Designing a minibinder against a Verrucomicrobiota ferredoxin

The target is a ferredoxin from Verrucomicrobiota, with this sequence: MSRSLSSGLKKAGIAGAKKHLFLCLGPDCCSPREGEKVWDFLKSESKDLHLEVMRTKVGCFRICTRGPWLVVYPEGIWYAQVTVERCRRILMEHILGGKPVTEWIVAENDLGRPTKM

The binder starts as: YDFNEPGQSARQRRGDRLVIVYKELEPDLFTAYFLRRVNGRWRLSSYREIRRAQVDAALAEVNRQ

A model of the two together, with the target as the first chain:
């Protein structure tokens, strides 16, 4: 039997997440093998550190180059060429430290987010 | 701690303190992250680059304070 809607929402972490991470795995932006390494790392660290994030695999952001891409909302920050090492720094410095890694940011657009608290 | 490939890590946790050391790409280069749990959430307190000889001491800092 399928999971109930309520159970699925809880397991996705929607109510508790403070950020949503989107990772482009290719094949158009990067090799799928490279993308999967980054995804596996993100998944493992999110679990081990109990990060308050939702995380979503994306096949394509329509940029089609310079991947893997990691996009962080609600800030609307787009990181290019995210290797495992860059992902690690983003999780530590940005997610856990509150300081985006500005040298890897290629674009920013928070989609008109209301003033933060 | 015996880790040799970039991205591998060693970790020590004591209560609300956590130290994670990652191997960098460069030979004999590691980054130590010092975290504390505040209000149920891990937060980065500080980090620094270290050498292999300093890895055990960095991990043992979880027991200080």
């Amino acid at each position: 039997m399928s999971r109930s809607l309520s159970s699925g929402l809880k397991k996705a972490g929607i109510a508790g997440a403070k950020k949503h991470l989107f990772l482009c795995l290719g094949p158009d932006c990067c090799s799928p093998r490279e993308g999967e390494k980054v995804w596996d790392f993100l998944k493992s660290e999110s679990k081990d550190l109990h990060l308050e994030v939702m995380r979503t695999k994306v096949g394509c952001f329509r940029i089609c180059t310079r991947g893997p891409w990691l996009v962080v909302y609600p800030e609307g920050i787009w990181y290019a060429q995210v290797t495992v090492e860059r992902c690690r720094r983003i999780l530590m410095e940005h997610i856990l430290g509150g300081k985006p890694v500005t040298e890897w940011i290629v674009a920013e657009n928070d989609l008109g987010r209301p003033t933060k608290m | 701690y015996d880790f040799n490939e970039p991205g591998q890590s060693a970790r020590q946790r004591r209560g609300d303190r956590l130290v994670i050391v990652y191997k960098e790409l460069e030979p004999d280069l590691f980054t130590a992250y010092f975290l504390r749990r505040v209000n149920g959430r891990w937060r980065l307190s500080s980090y620094r680059e270290i050498r292999r000889a300093q890895v055990d001491a960095a991990l043992a800092e979880v027991n200080r304070q």

All structures and binding outcomes here come from computation, and none has been measured.

Is R11N expected to strengthen or weaken binding? The binder's R11, on the first strand, forms salt bridges with the target's E45 and D48. The substitution is expected to weaken it greatly. N11 makes no lasting contact, probably because a short, neutral amide can neither reach those acids nor offset their charge.

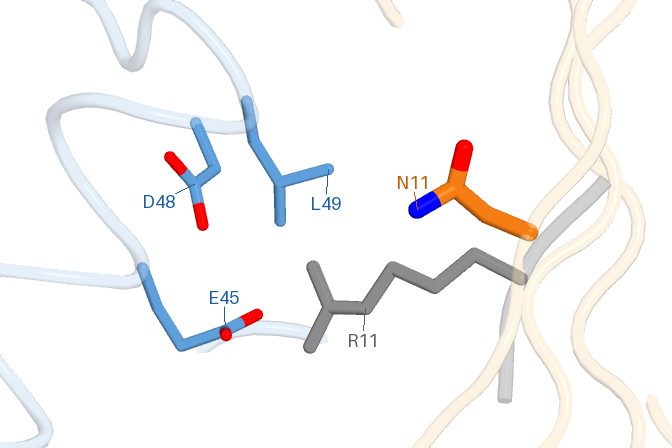
R11N beside the target's E45, D48 and L49, with the old side chain gray, the new one orange and target residues blue. Here and below, any dashes link polar atoms that lie close in one sampled model; the description keeps to bonds found in a majority of the models.

Which direction does predicted binding move with Y33L? The binder's Y33, on the third strand, hydrogen-bonds to the target's R88 and lies against R88 and M92. Predicted binding moves sharply downward, and the variant cannot be placed reliably on the target. Leucine lacks both the flat ring and the hydroxyl, either of which could matter.

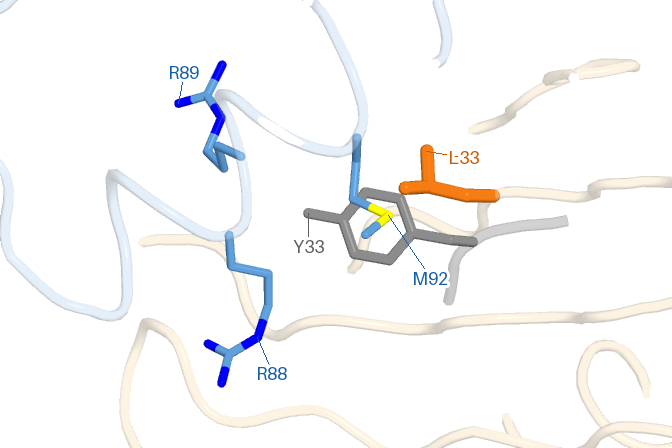
Y33L with the target's R88, R89 and M92.

Suppose we are deciding whether to order L25F, which changes a binder loop residue that only grazes the target's E85. Is it predicted to bind better or worse? Neither, as the prediction is about the same. F25 finds no steady partner, so the larger ring seems to add nothing.

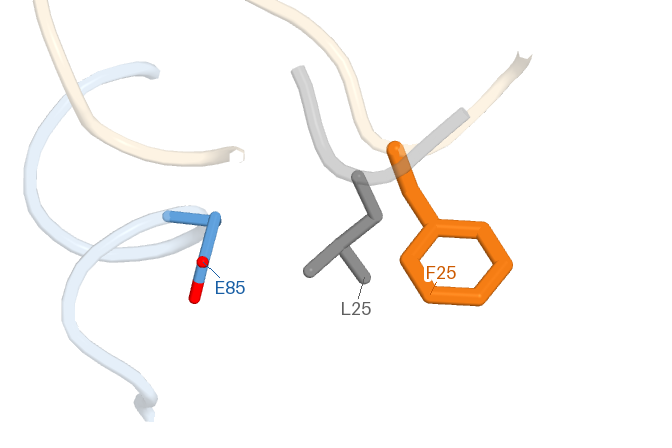
L25F near the target's E85.

If we make R11A, replacing the arginine that pairs with the target's E45 and D48, do we lose predicted affinity? Yes, predicted affinity falls steeply. Alanine, like asparagine, holds no contact, which suggests that the position needs arginine's reach and charge.

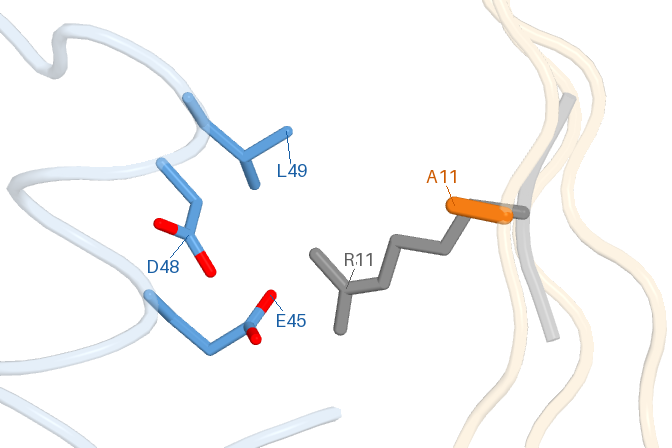
R11A with the target's E45, D48 and L49.

Is R11N/I20V/L25M/L35V expected to enhance or reduce affinity? Besides the salt-bridging R11, it changes three residues with faint target contacts: I20 with L49 and M92, L25 with E85, and L35 with L96. It is expected to reduce affinity greatly, and no dependable bound arrangement emerges. R11N was very damaging alone, so we cannot judge the other substitutions from this.

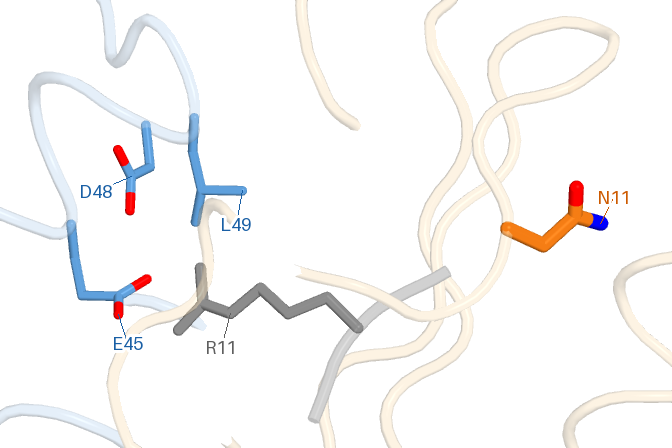
R11N near the target's E45, D48 and L49, with the variant laid onto the earlier design's pose.

Which way does modelled binding go with I20Q? The binder's I20, on the second strand, brushes the target's L49 and M92. Predicted binding goes far down. Q20 actually rests more firmly against M92, so the contacts do not explain the loss. A polar amide may be costly beside these greasy residues, or may suit the strand less well.

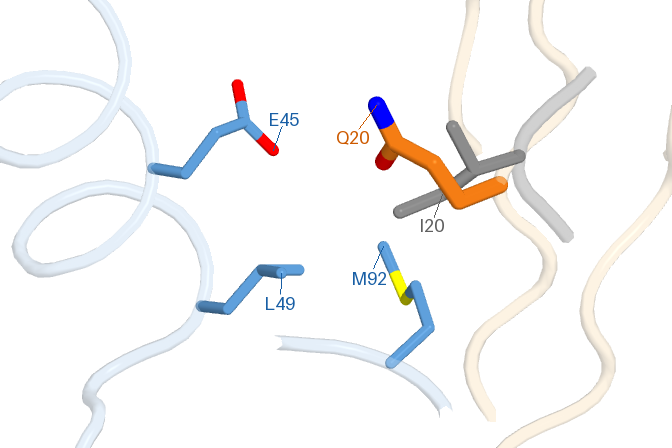
I20Q with the target's E45, L49 and M92.

Is R41K predicted to bind better or worse than the current lead, still the starting design? The binder's R41, on the fourth strand, lies against the target's E52 and forms a salt bridge with it. Better, by the prediction, and this variant becomes the current lead. Lysine keeps both interactions, while the binder's P6 gains contact with the target's V84. A small shift in how the binder sits may be responsible.

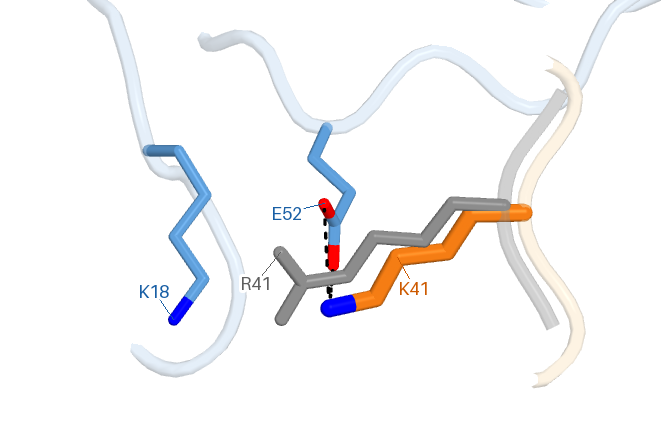
R41K with the target's K18 and E52.

Do we lose computed affinity with G7S, at a binder loop glycine that just reaches the target's F41 and V84? No, we are predicted to gain it, and the substitution joins R41K in the current lead. S7 settles against F41 and the binder's P6 meets the target's E85, though the binder's Y22 loses contact with M92. Serine plausibly fills a small gap and steadies the loop.

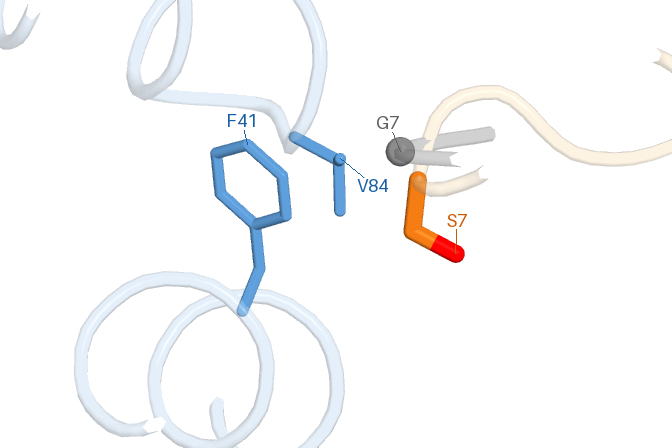
G7S beside the target's F41 and V84.

Is K23R expected to enhance or reduce affinity? The binder's K23, on the second strand, has only a glancing contact with the target's R88. It is expected to do neither, so the current lead stands. R23 is just as peripheral, and the two basic side chains appear interchangeable here.

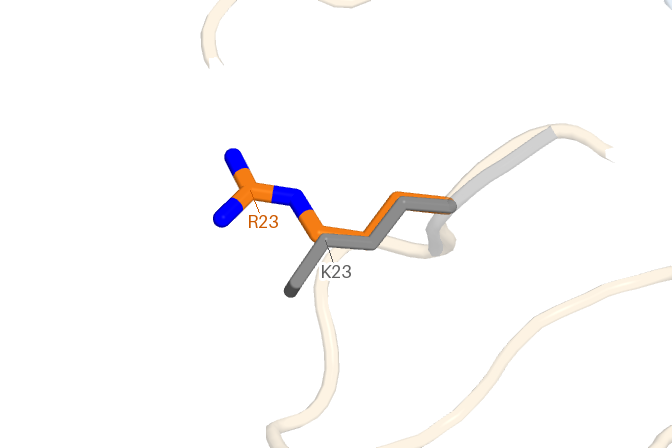
K23R, with no target residue close enough to be drawn.

Where does predicted binding move with Y22A? The binder's Y22, on the same strand, presses against the target's F41 and R88 and hydrogen-bonds to E45. It moves steeply downward in the prediction. A22 retains only the R88 contact, and the binder's E24 and Y33 lose their bonds to R88 too. Despite some new contacts elsewhere, this suggests that the tyrosine also holds its neighbors in position.

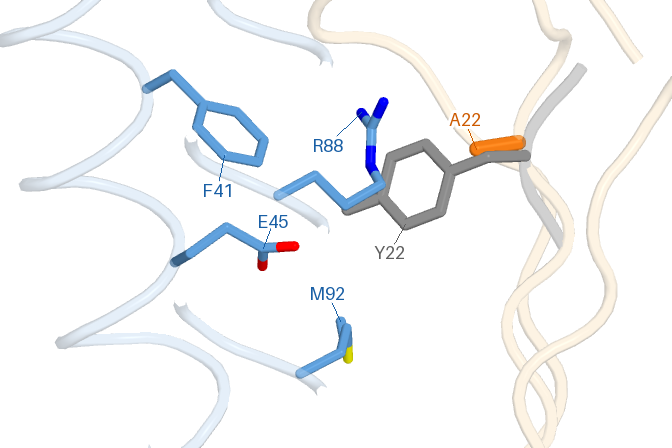
Y22A with the target's F41, E45, R88 and M92.

If we ordered E24Q, would it be expected to bind better or worse? The binder's E24 sits in a loop and forms a salt bridge with the target's R88. Worse; predicted binding drops. Q24 keeps no stable contact, and since glutamine is nearly the same size, the missing charge is the likely cause.

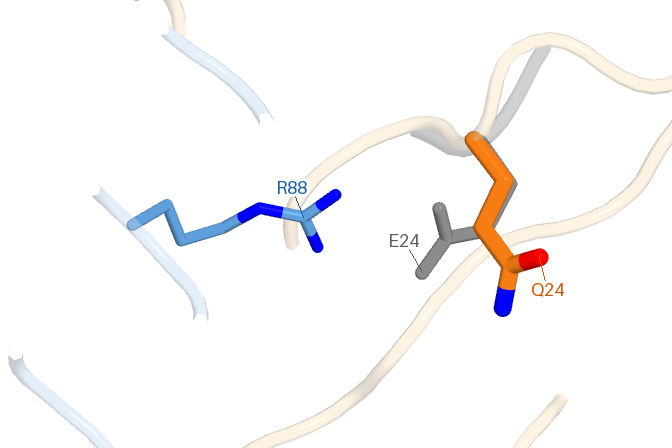
E24Q beside the target's R88.

Does L35M cost us modelled affinity? The binder's L35, on the third strand, lightly touches the target's L96. Yes, predicted affinity falls. M35 skims L49, M92 and L96, while the binder's I20 loses contact with L49 and its L44 loses a backbone hydrogen bond to L96. The longer chain may nudge the surfaces apart.

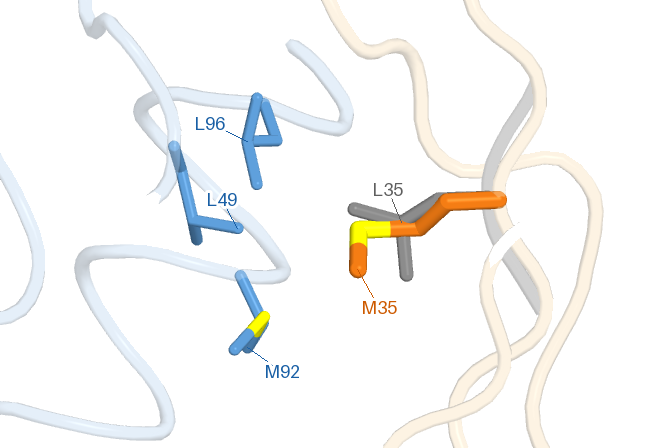
L35M with the target's L49, M92 and L96.

Is E24D/L25P/K41A/Y47L expected to raise or lower affinity? In the current lead, E24 pairs with the target's R88, L25 grazes E85, K41 rests against E52, and Y47, on the fourth strand, lies against E93. It is expected to raise it, and all four substitutions are carried forward. D24 keeps the salt bridge, P25 sits against E85, L47 still meets E93, and A41 hardly reaches E52. The binder's K23 also gains a backbone hydrogen bond to R88. A reshaped loop may fit better, but no single substitution can be credited.

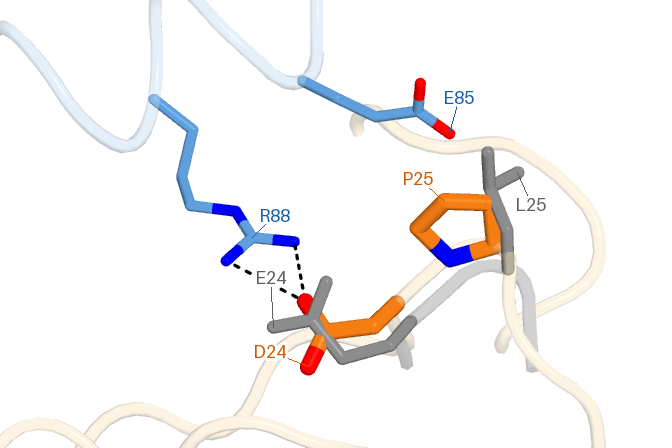
E24D and L25P with the target's E85 and R88.

Which direction does L44T take computed binding? The binder's L44, on the fourth strand, lies against the target's L96 and G97 and shares a backbone hydrogen bond with L96. Predicted binding stays about flat, and the current lead keeps leucine. T44 preserves both L96 interactions and hydrogen-bonds to the backbone of M92, perhaps making up for the lost G97 contact.

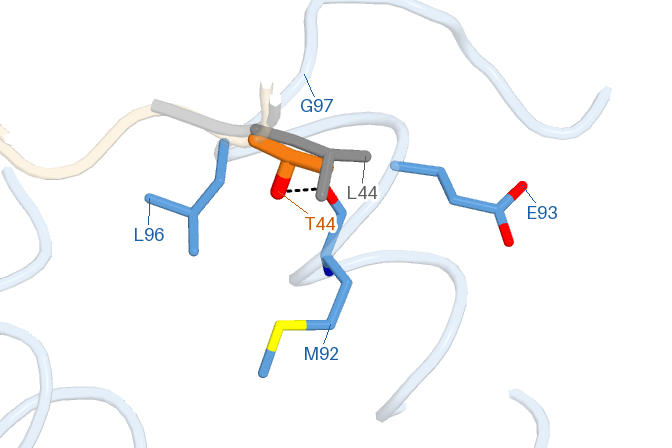
L44T with the target's M92, E93, L96 and G97.

Is P25K predicted to bind better or worse than the current lead, whose P25 nestles against the target's E85? Neither; it is predicted to be about the same and is not kept. K25 forms no salt bridge and scarcely meets E85, while the binder's D24 comes close to that like charge. Evidently a nearby opposite charge is no guarantee of a pairing.

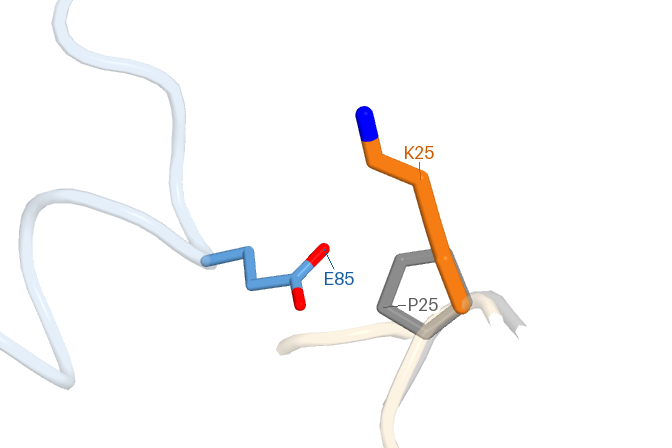
P25K near the target's E85.

If we make Y33A, at the tyrosine that bonds to the target's R88 and covers R88 and M92, are we expected to lose affinity? Yes, the predicted loss is large. A33 only brushes M92, the binder's Y22 loses the target's F41, and K23 loses its backbone bond to R88. The ring probably supports the surrounding interface.

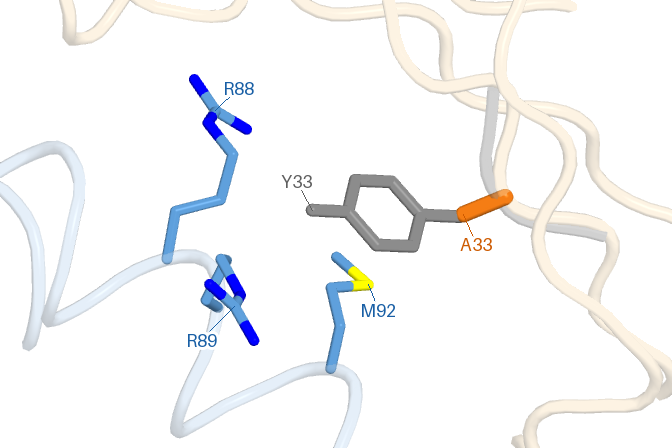
Y33A with the target's R88, R89 and M92.

Is L35K expected to help or hurt affinity? In the current lead, the binder's L35 now sits snugly against the target's L96. It is expected to hurt badly, leaving no trustworthy model of the complex. Lysine, like methionine, is long and unbranched, and it probably adds the cost of burying a charge among hydrophobic residues.

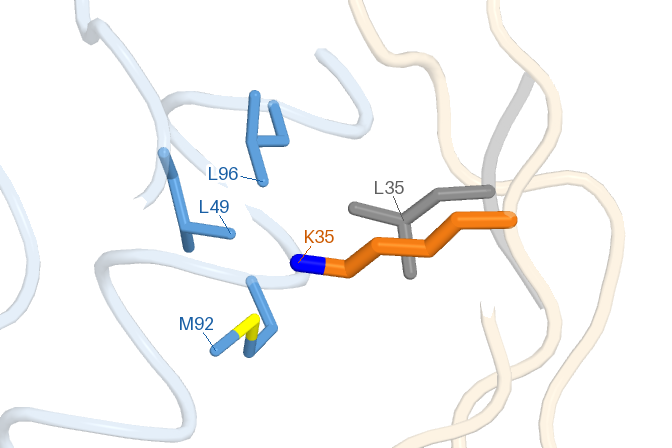
L35K with the target's L49, M92 and L96.

How does modelled binding move with Y33F? The binder's Y33 touches the target's R88 and M92 and hydrogen-bonds to R88. Predicted binding moves downward, though less than with leucine or alanine. F33 keeps M92 but loses both interactions with R88, so ring and hydroxyl each appear to contribute.

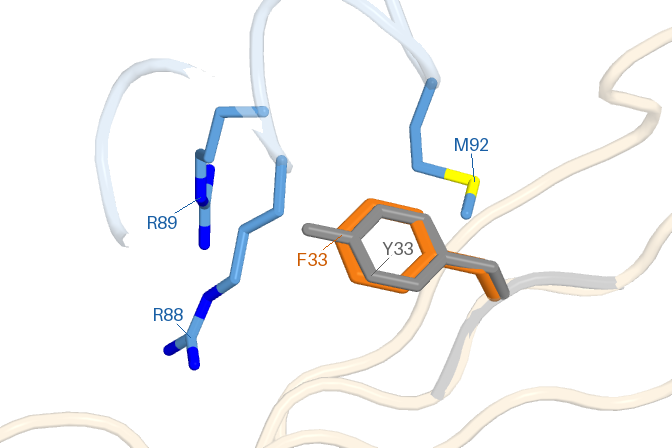
Y33F with the target's R88, R89 and M92.

The best design carries G7S/E24D/L25P/R41A/Y47L relative to the start. It has a confidently modelled interface and is predicted to bind far better: YDFNEPSQSARQRRGDRLVIVYKDPEPDLFTAYFLRRVNGAWRLSSLREIRRAQVDAALAEVNRQ

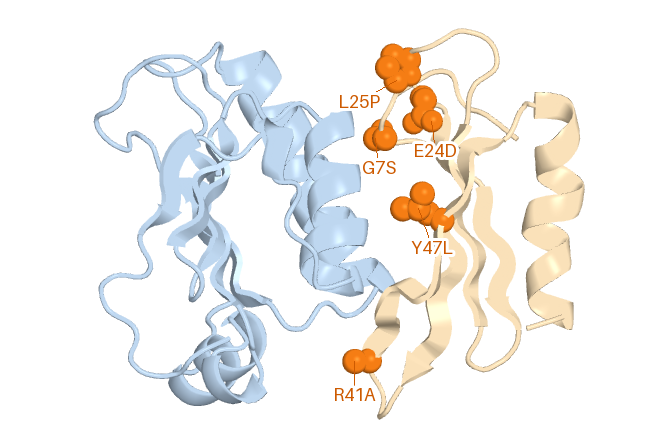
The final complex, with the target pale blue, the binder pale orange and side chains that differ from the start as orange spheres.

For this target, the predictions favor a binder that surrounds the target's R88 with a tyrosine at 22, a tyrosine at 33, an acid at 24 and the backbone of residue 23. They also favor arginine at 11, which joins Y22 in engaging the target's E45. Beside the target's L49 and L96, they prefer branched hydrophobic side chains, isoleucine at 20 and leucine at 35. Serine at 7 does better than glycine against the target's F41.

There is more freedom in the side chains at binder positions 23 and 25, and 44 accepts leucine or threonine with its backbone bond to the target's L96 intact. The best design manages without a charge at 41 or a ring at 47. The predictions argue against neutralizing 11 or 24, trimming either central tyrosine, even by the hydroxyl at 33, and placing glutamine at 20 or a long, unbranched side chain at 35.